Q: One lysine stands out on a strand of this target, a WYL domain-containing protein from Rhizobium: both CDR2 and CDR3 of the starting nanobody hydrogen-bond to it.

The target is: MMLGLSLSLTNTALLNHGVHRPAPPVLITQAIQNRCRITCKINGKASVLEPYALYKALDETFLNAVVVYSEKKSLRKFQITKFAVAALSEMVVTNDNFFANWAFDVSSINPEKIIAAIELVAYS

The starting nanobody is: QVQLQESGGGLVQAGDSLRLSCAASGRTSSTYTTGWFRQAPGKEREFVAGIFRSSGITHYADFVKGRFTISRDNVKNTVYLQMNSLKPEDTAVYYCAALSAAVLATNEDFYDYWGQGTQVTVSS

Predicted structure:
Amino acid sequence: MMLGLSLSLTNTALLNHGVHRPAPPVLITQAIQNRCRITCKINGKASVLEPYALYKALDETFLNAVVVYSEKKSLRKFQITKFAVAALSEMVVTNDNFFANWAFDVSSINPEKIIAAIELVAYS
Amino acid sequence: QVQLQESGGGLVQAGDSLRLSCAASGRTSSTYTTGWFRQAPGKEREFVAGIFRSSGITHYADFVKGRFTISRDNVKNTVYLQMNSLKPEDTAVYYCAALSAAVLATNEDFYDYWGQGTQVTVSS
């Protein structure tokens, strides 16, 4: 099975000028679908994320992602962090792809609330 | 500026329960996330549980296994950690920490404010 390479989206980055930028949930959905890293600021700190799941909870939108770089260090451990999407600023979807970690488990999220999530192929 | 004060620690026997409290004062409206961490002698400080102030969404370390429950009282600006079925390996200094962004991070480097810690000792 091929993982997620192809038809990446669409002319995303260069056509998005500030006035016409898609809303953050749309950008994050595209990044999840194409397995692209996102750059952003979190609490003022420049960060790089690998987005895994976008979902609703209590009228807010949340993102489960791995932080792979924050401010001053590369982070190598697979460790999901939960973000309210409103806490992310200056978001840019990059062309830098990531390989989804087989340890990802979406089962803790109500499937009726999932907007987008990394889909893993079962290996047997 | 936010100050955090833990209380509720003590010496108990295996199987007992304790409730820790983390009272916040100062500019508490700017703290969105509260987490509990612990540090046993000779070990690194590790994440225990965290909660978003507004939504009440929680996250627990795997070792908790349903034994601990985090909750909050936004009127009192207090976060609680109810610890049930305590084991000797739960012996540690417990710290509360707060973050001014809506991020439920298990990495202590994200947290801006820290309490002084409260000792929990579980004897067999």

How are substitutions around this lysine judged?

A: Structures and binding changes alike come from computation, not measurement. The lysine is target K82, with each chain numbered sequentially rather than by an antibody scheme. Each step alters the current lead, the best design so far.

Q: The first step is S55R with D109N. Binder S55, in CDR2, grazes target L58, E60 and F62, while D109, in CDR3, has a backbone hydrogen bond to target K45 and a salt bridge with K73. Does this variant hold on more tightly?

A: Seemingly not; its predicted grip loosens. Its placement is uncertain, but neutral asparagine cannot keep the salt bridge, which may contribute.

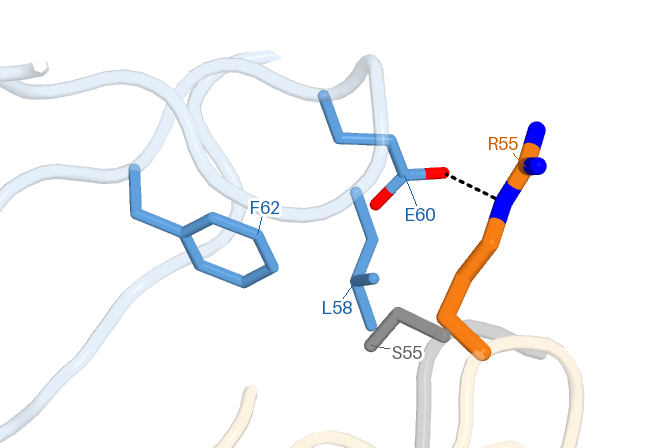
S55R is shown near target L58, E60 and F62, with the old side chain gray, the new one orange and target residues blue. Only one of the repeated predictions is pictured each time, with dashes for its possible hydrogen bonds; the text goes by what most predictions agree on, which may be fewer bonds.

Q: Binder L104, in CDR3, rests against target K82, and their backbones hydrogen-bond. Is L104W, with S55L at that lightly touching serine, expected to increase affinity?

A: No; a decrease is expected. No reliable structure emerges, though tryptophan may be too bulky to preserve the backbone pairing.

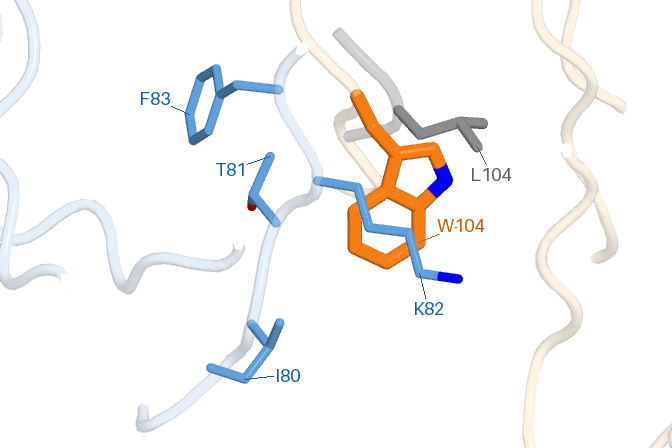
L104W is overlaid on the earlier pose beside target I80, T81, K82 and F83.

Q: Binder F52, in CDR2, lies against target F62, and F110, in CDR3, against target V67. Rank F52W with F110W against the current lead: which binds more strongly?

A: The lead is predicted to. The new contacts are unclear, but either larger ring could crowd its neighbours.

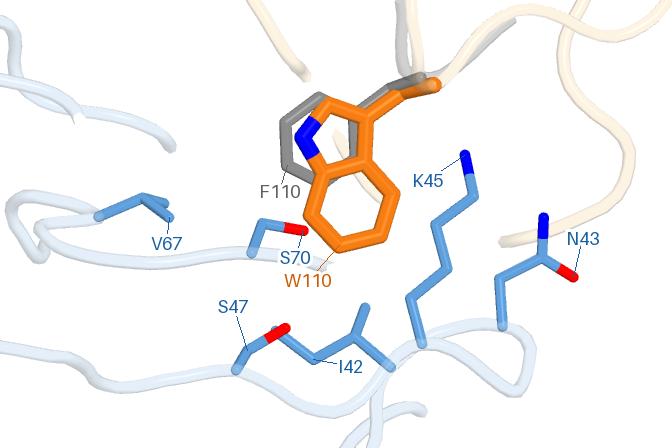
F110W is shown among target I42, N43, K45, S47, V67 and S70.

Q: In CDR2, I57 contacts target A57 and F62, and H59 leans on target K82. True or false: I57Y with H59W changes binding very little.

A: False; modelled binding deteriorates. The variant cannot be placed with confidence, so a shortage of room for these aromatics is only a guess.

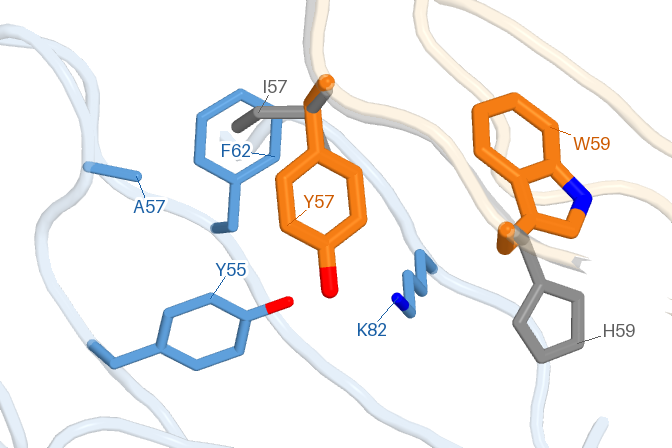
I57Y and H59W are overlaid on the earlier pose near target Y55, A57, F62 and K82.

Q: In CDR3, A102 pairs backbones with target A84, and T106 brushes target Q79. Is the interaction likely to be reinforced by A102V with T106R?

A: No, it is predicted to be undermined. The geometry is unresolved; branched valine might strain the pairing, or arginine might suit this lysine-rich surface poorly.

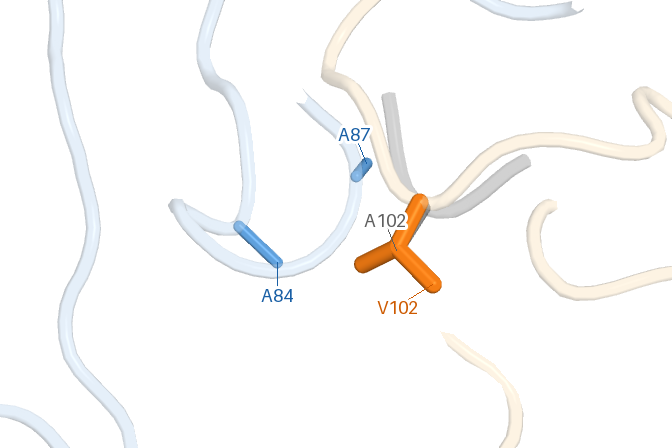
A102V is overlaid on the earlier pose beside target A84 and A87.

Q: Binder V103 sits against target F83, next to the pairing of binder L104 with target K82. Should V103P with L104I be considered a downgrade?

A: Yes, a predicted downgrade, with no dependable structure. Proline restricts the backbone and isoleucine branches close to it, so either could distort this stretch.

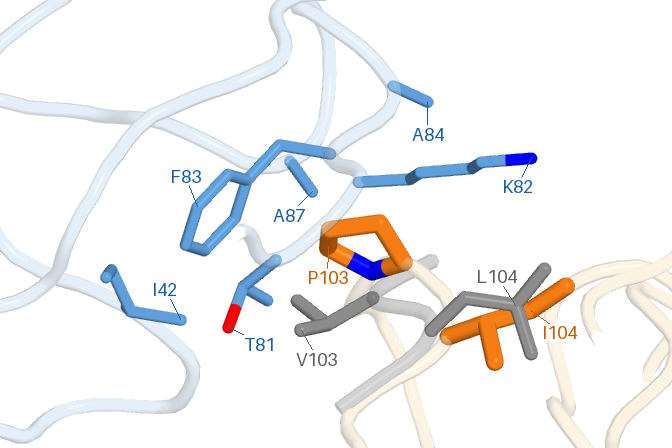
V103P and L104I are overlaid on the earlier pose near target I42, T81, K82, F83 and A84.

Q: F52H and S55A alter the binder's phenylalanine against target F62 and the serine skimming it. Does this variant hold on more tightly?

A: Seemingly not; its computed grip weakens. Its contacts are uncertain, but polar histidine may be a poorer partner for that hydrophobic ring.

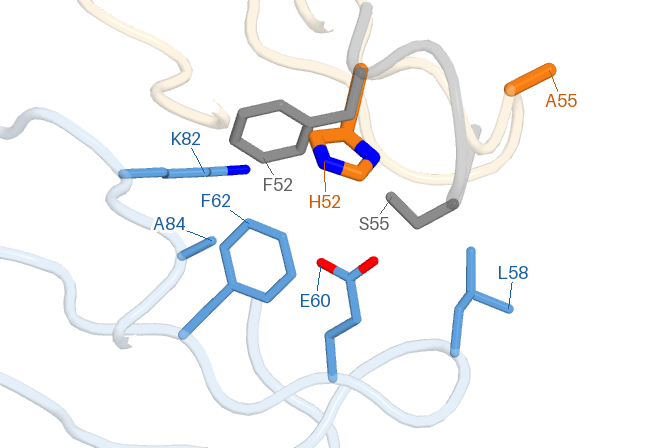
F52H and S55A are shown with target L58, E60, F62, K82 and A84.

Q: Binder A101, in CDR3, touches target N43, while T106 just reaches target Q79. Is A101G with T106D expected to increase affinity?

A: No; a decrease is expected, so the starting nanobody is still the lead. No clear arrangement emerges, although glycine could sacrifice a small contact and loosen the loop.

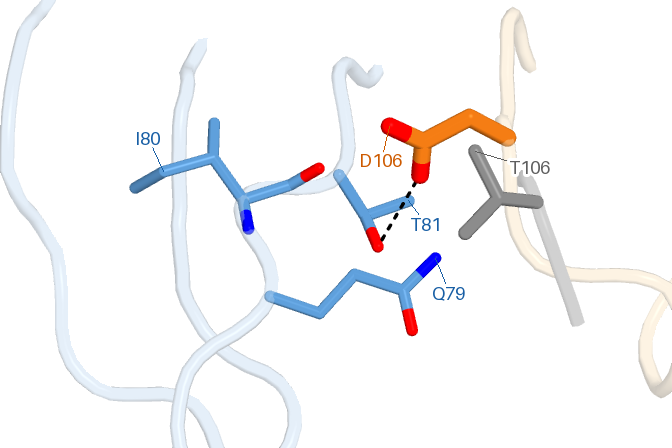
T106D is shown beside target Q79, I80 and T81.

Q: F52L changes the binder ring against target F62, and A102R the alanine paired with target A84. Which binds more strongly, this variant or the current lead?

A: The variant appears stronger in the predictions, and both substitutions carry forward. L52 still contacts target F62, and binder I57 gains packing against target L58. R102 keeps the backbone bond and adds a salt bridge to target E60. That charge pairing plausibly helps, though neither substitution is tested alone.

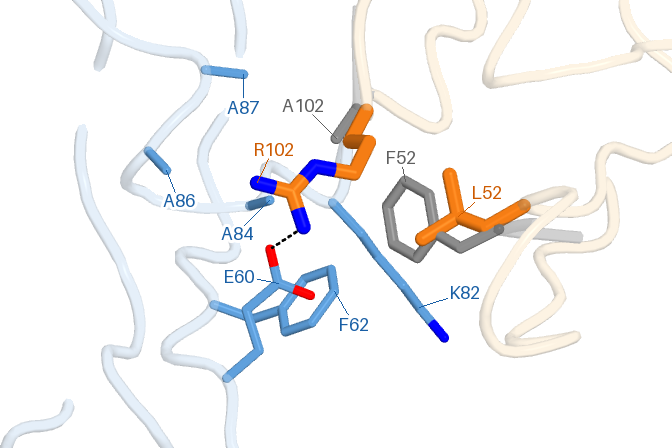
A102R and F52L are shown with target E60, F62, K82, A84, A86 and A87.

Q: In CDR3, L99 rests on target N43, and T106 now skims target Q79, I80 and T81. True or false: L99H with T106S changes binding very little.

A: False; predicted binding deteriorates sharply. Both substitutions reduce hydrophobic character, but without a trustworthy structure the size of the drop is unexplained.

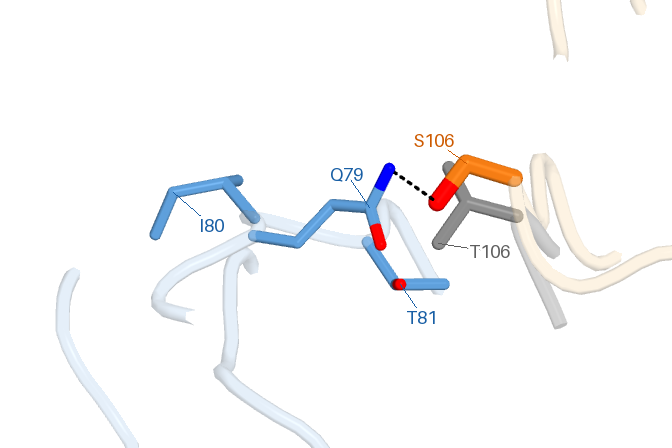
T106S is shown next to target Q79, I80 and T81.

Q: Binder T58, in CDR2, has a backbone hydrogen bond to target K82, and F110 nestles against target I42, K45 and V67. Is T58W with F110R likely to reinforce the interaction?

A: No, it is predicted to be badly undermined. Placement is doubtful, but arginine would bring positive charge to a largely hydrophobic patch beside a lysine. The tryptophan may also interfere.

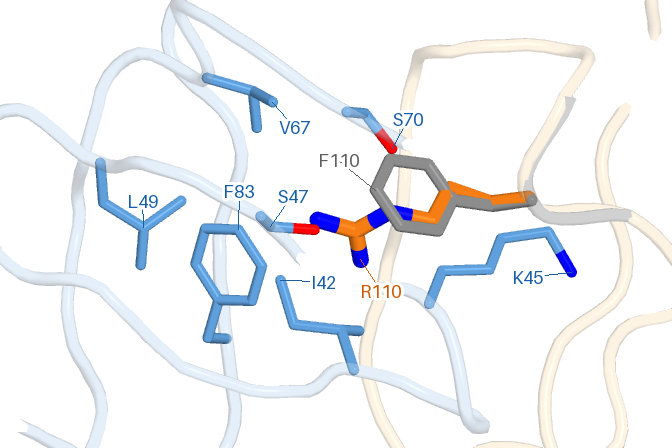
F110R is overlaid on the earlier pose among target I42, K45, S47, L49, V67, S70 and F83.

Q: Binder R102 bridges to target E60 and pairs with A84, while T106 lightly meets the target around I80. Should R102G with T106D be considered a downgrade?

A: Yes, a large predicted downgrade. The fit is uncertain, but glycine cannot form the salt bridge. T106D also appears in an earlier losing pair, so it may share the blame.

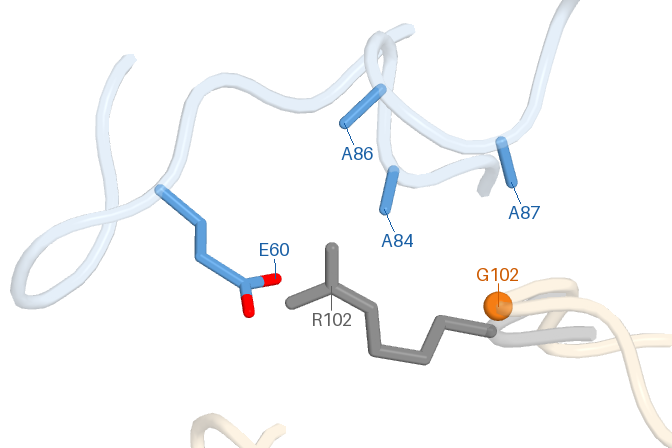
R102G is shown with target E60, A84, A86 and A87.

Q: Binder A105, in CDR3, grazes target T81, and F110 lies on target I42, K45 and V67. Does the variant with A105G and F110Y hold on more tightly?

A: Seemingly yes, as modelled, and it becomes the current lead. G105 still grazes T81. Y110 stays against I42 and K45, adding a hydrogen bond to target S47 and a backbone one to N43. Elsewhere, binder H59 gains packing with target I80, and the salt bridge from binder D109 moves from target K73 to K72. Tyrosine may help by adding a polar tip while keeping the ring, though glycine could contribute too.

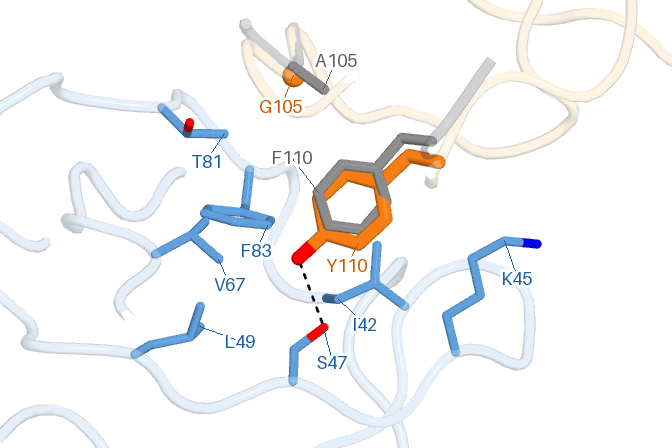
F110Y and A105G are shown with target I42, K45, S47, L49, V67, T81 and F83.

Q: In CDR3, V103 contacts target F83, and N107 hydrogen-bonds to target S70. Is V103W with N107I expected to increase affinity?

A: No; a steep decrease is expected, and the new contacts cannot be trusted. Tryptophan may overfill the space between the backbone pairings, while isoleucine offers S70 no polar group.

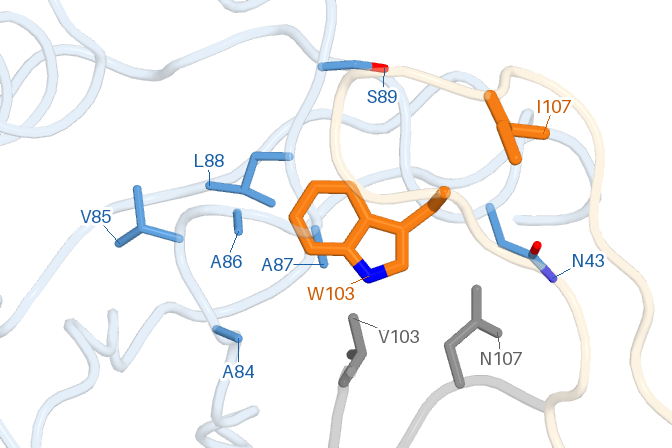
V103W and N107I are overlaid on the earlier pose with target N43 and A84 through S89.

Q: Binder T58 has its backbone bond to target K82, while H59 lies against target I80 and K82 and hydrogen-bonds to the I80 backbone. How does T58S with H59R rank against the current lead?

A: The lead is predicted to bind far more strongly. The variant has no well-defined placement; perhaps long, charged arginine cannot reproduce histidine's fit beside the lysine.

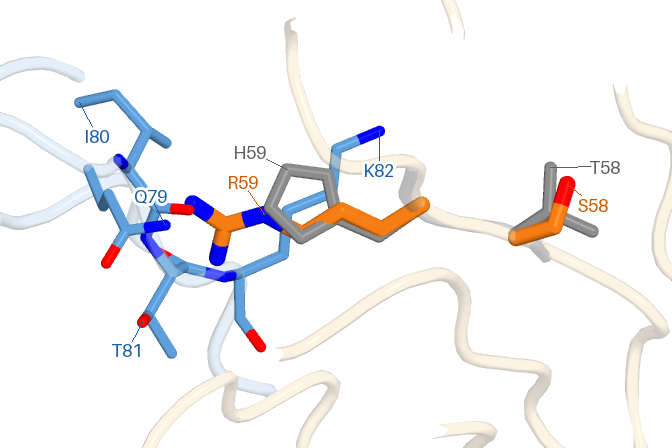
H59R and T58S are overlaid on the earlier pose beside target Q79, I80, T81 and K82.

Q: Binder T106 now hydrogen-bonds to target T81, and N107 to target S70. True or false: T106P with N107T changes binding very little.

A: False; predicted binding improves greatly, and both substitutions are kept. P106 settles against target Q79, while T107 only brushes target V67, S70, L75 and T81. The old hydrogen bonds disappear, as do binder L99's packing with target N43 and binder D109's salt bridge with target K72. The contacts alone do not explain the gain. Proline may stiffen the loop in a suitable shape, but its effect cannot be separated from threonine's.

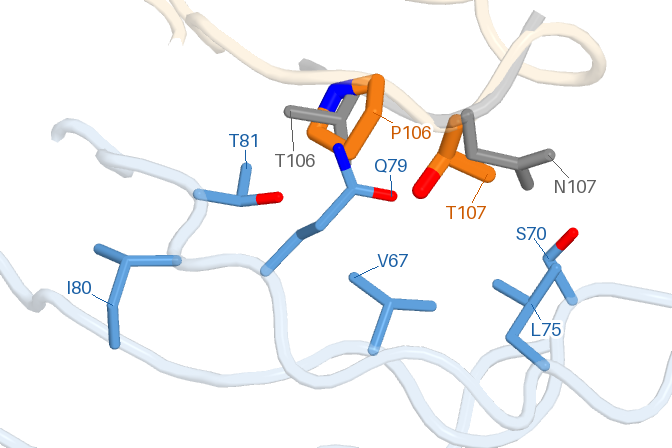
T106P and N107T are shown with target V67, S70, L75, Q79, I80 and T81.

Q: Which design is best overall?

A: The one carrying F52L, A102R, A105G, T106P, N107T and F110Y. It is predicted to bind far better than the start, with a confidently modelled interface.

Its sequence is: QVQLQESGGGLVQAGDSLRLSCAASGRTSSTYTTGWFRQAPGKEREFVAGILRSSGITHYADFVKGRFTISRDNVKNTVYLQMNSLKPEDTAVYYCAALSARVLGPTEDYYDYWGQGTQVTVSS

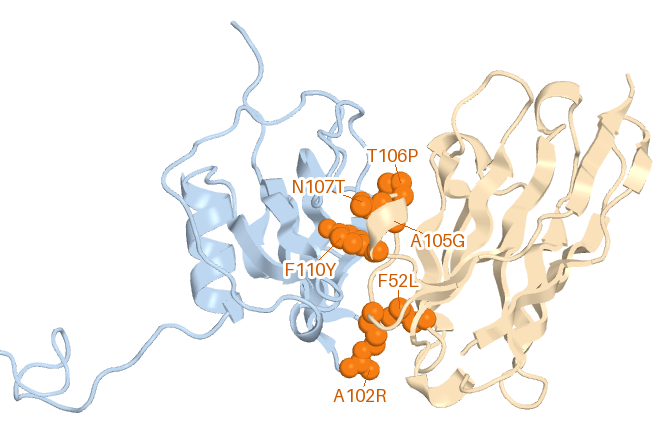
The whole final complex shows the target in pale blue and the binder in pale orange, with side chains that differ from the start as orange spheres.

Q: What does this target want from a binder?

A: The predictions favor a CDR3 that pairs its backbone at 102 and 104 with target A84 and K82, with compact valine at 103 against target F83. Around that core, they favor arginine at 102 reaching target E60, tyrosine at 110 combining packing with a hydrogen bond to target S47, and glycine, proline and threonine at 105 to 107. In CDR2, they favor aliphatic side chains at 52 and 57 against target F62, with T58 and H59 retained beside target K82.

They disfavor variants that put tryptophan at these contacts, arginine at 59 or 110, glycine at 101 or 102, or proline at 103. Because every step pairs substitutions, each preference at a single position remains an inference.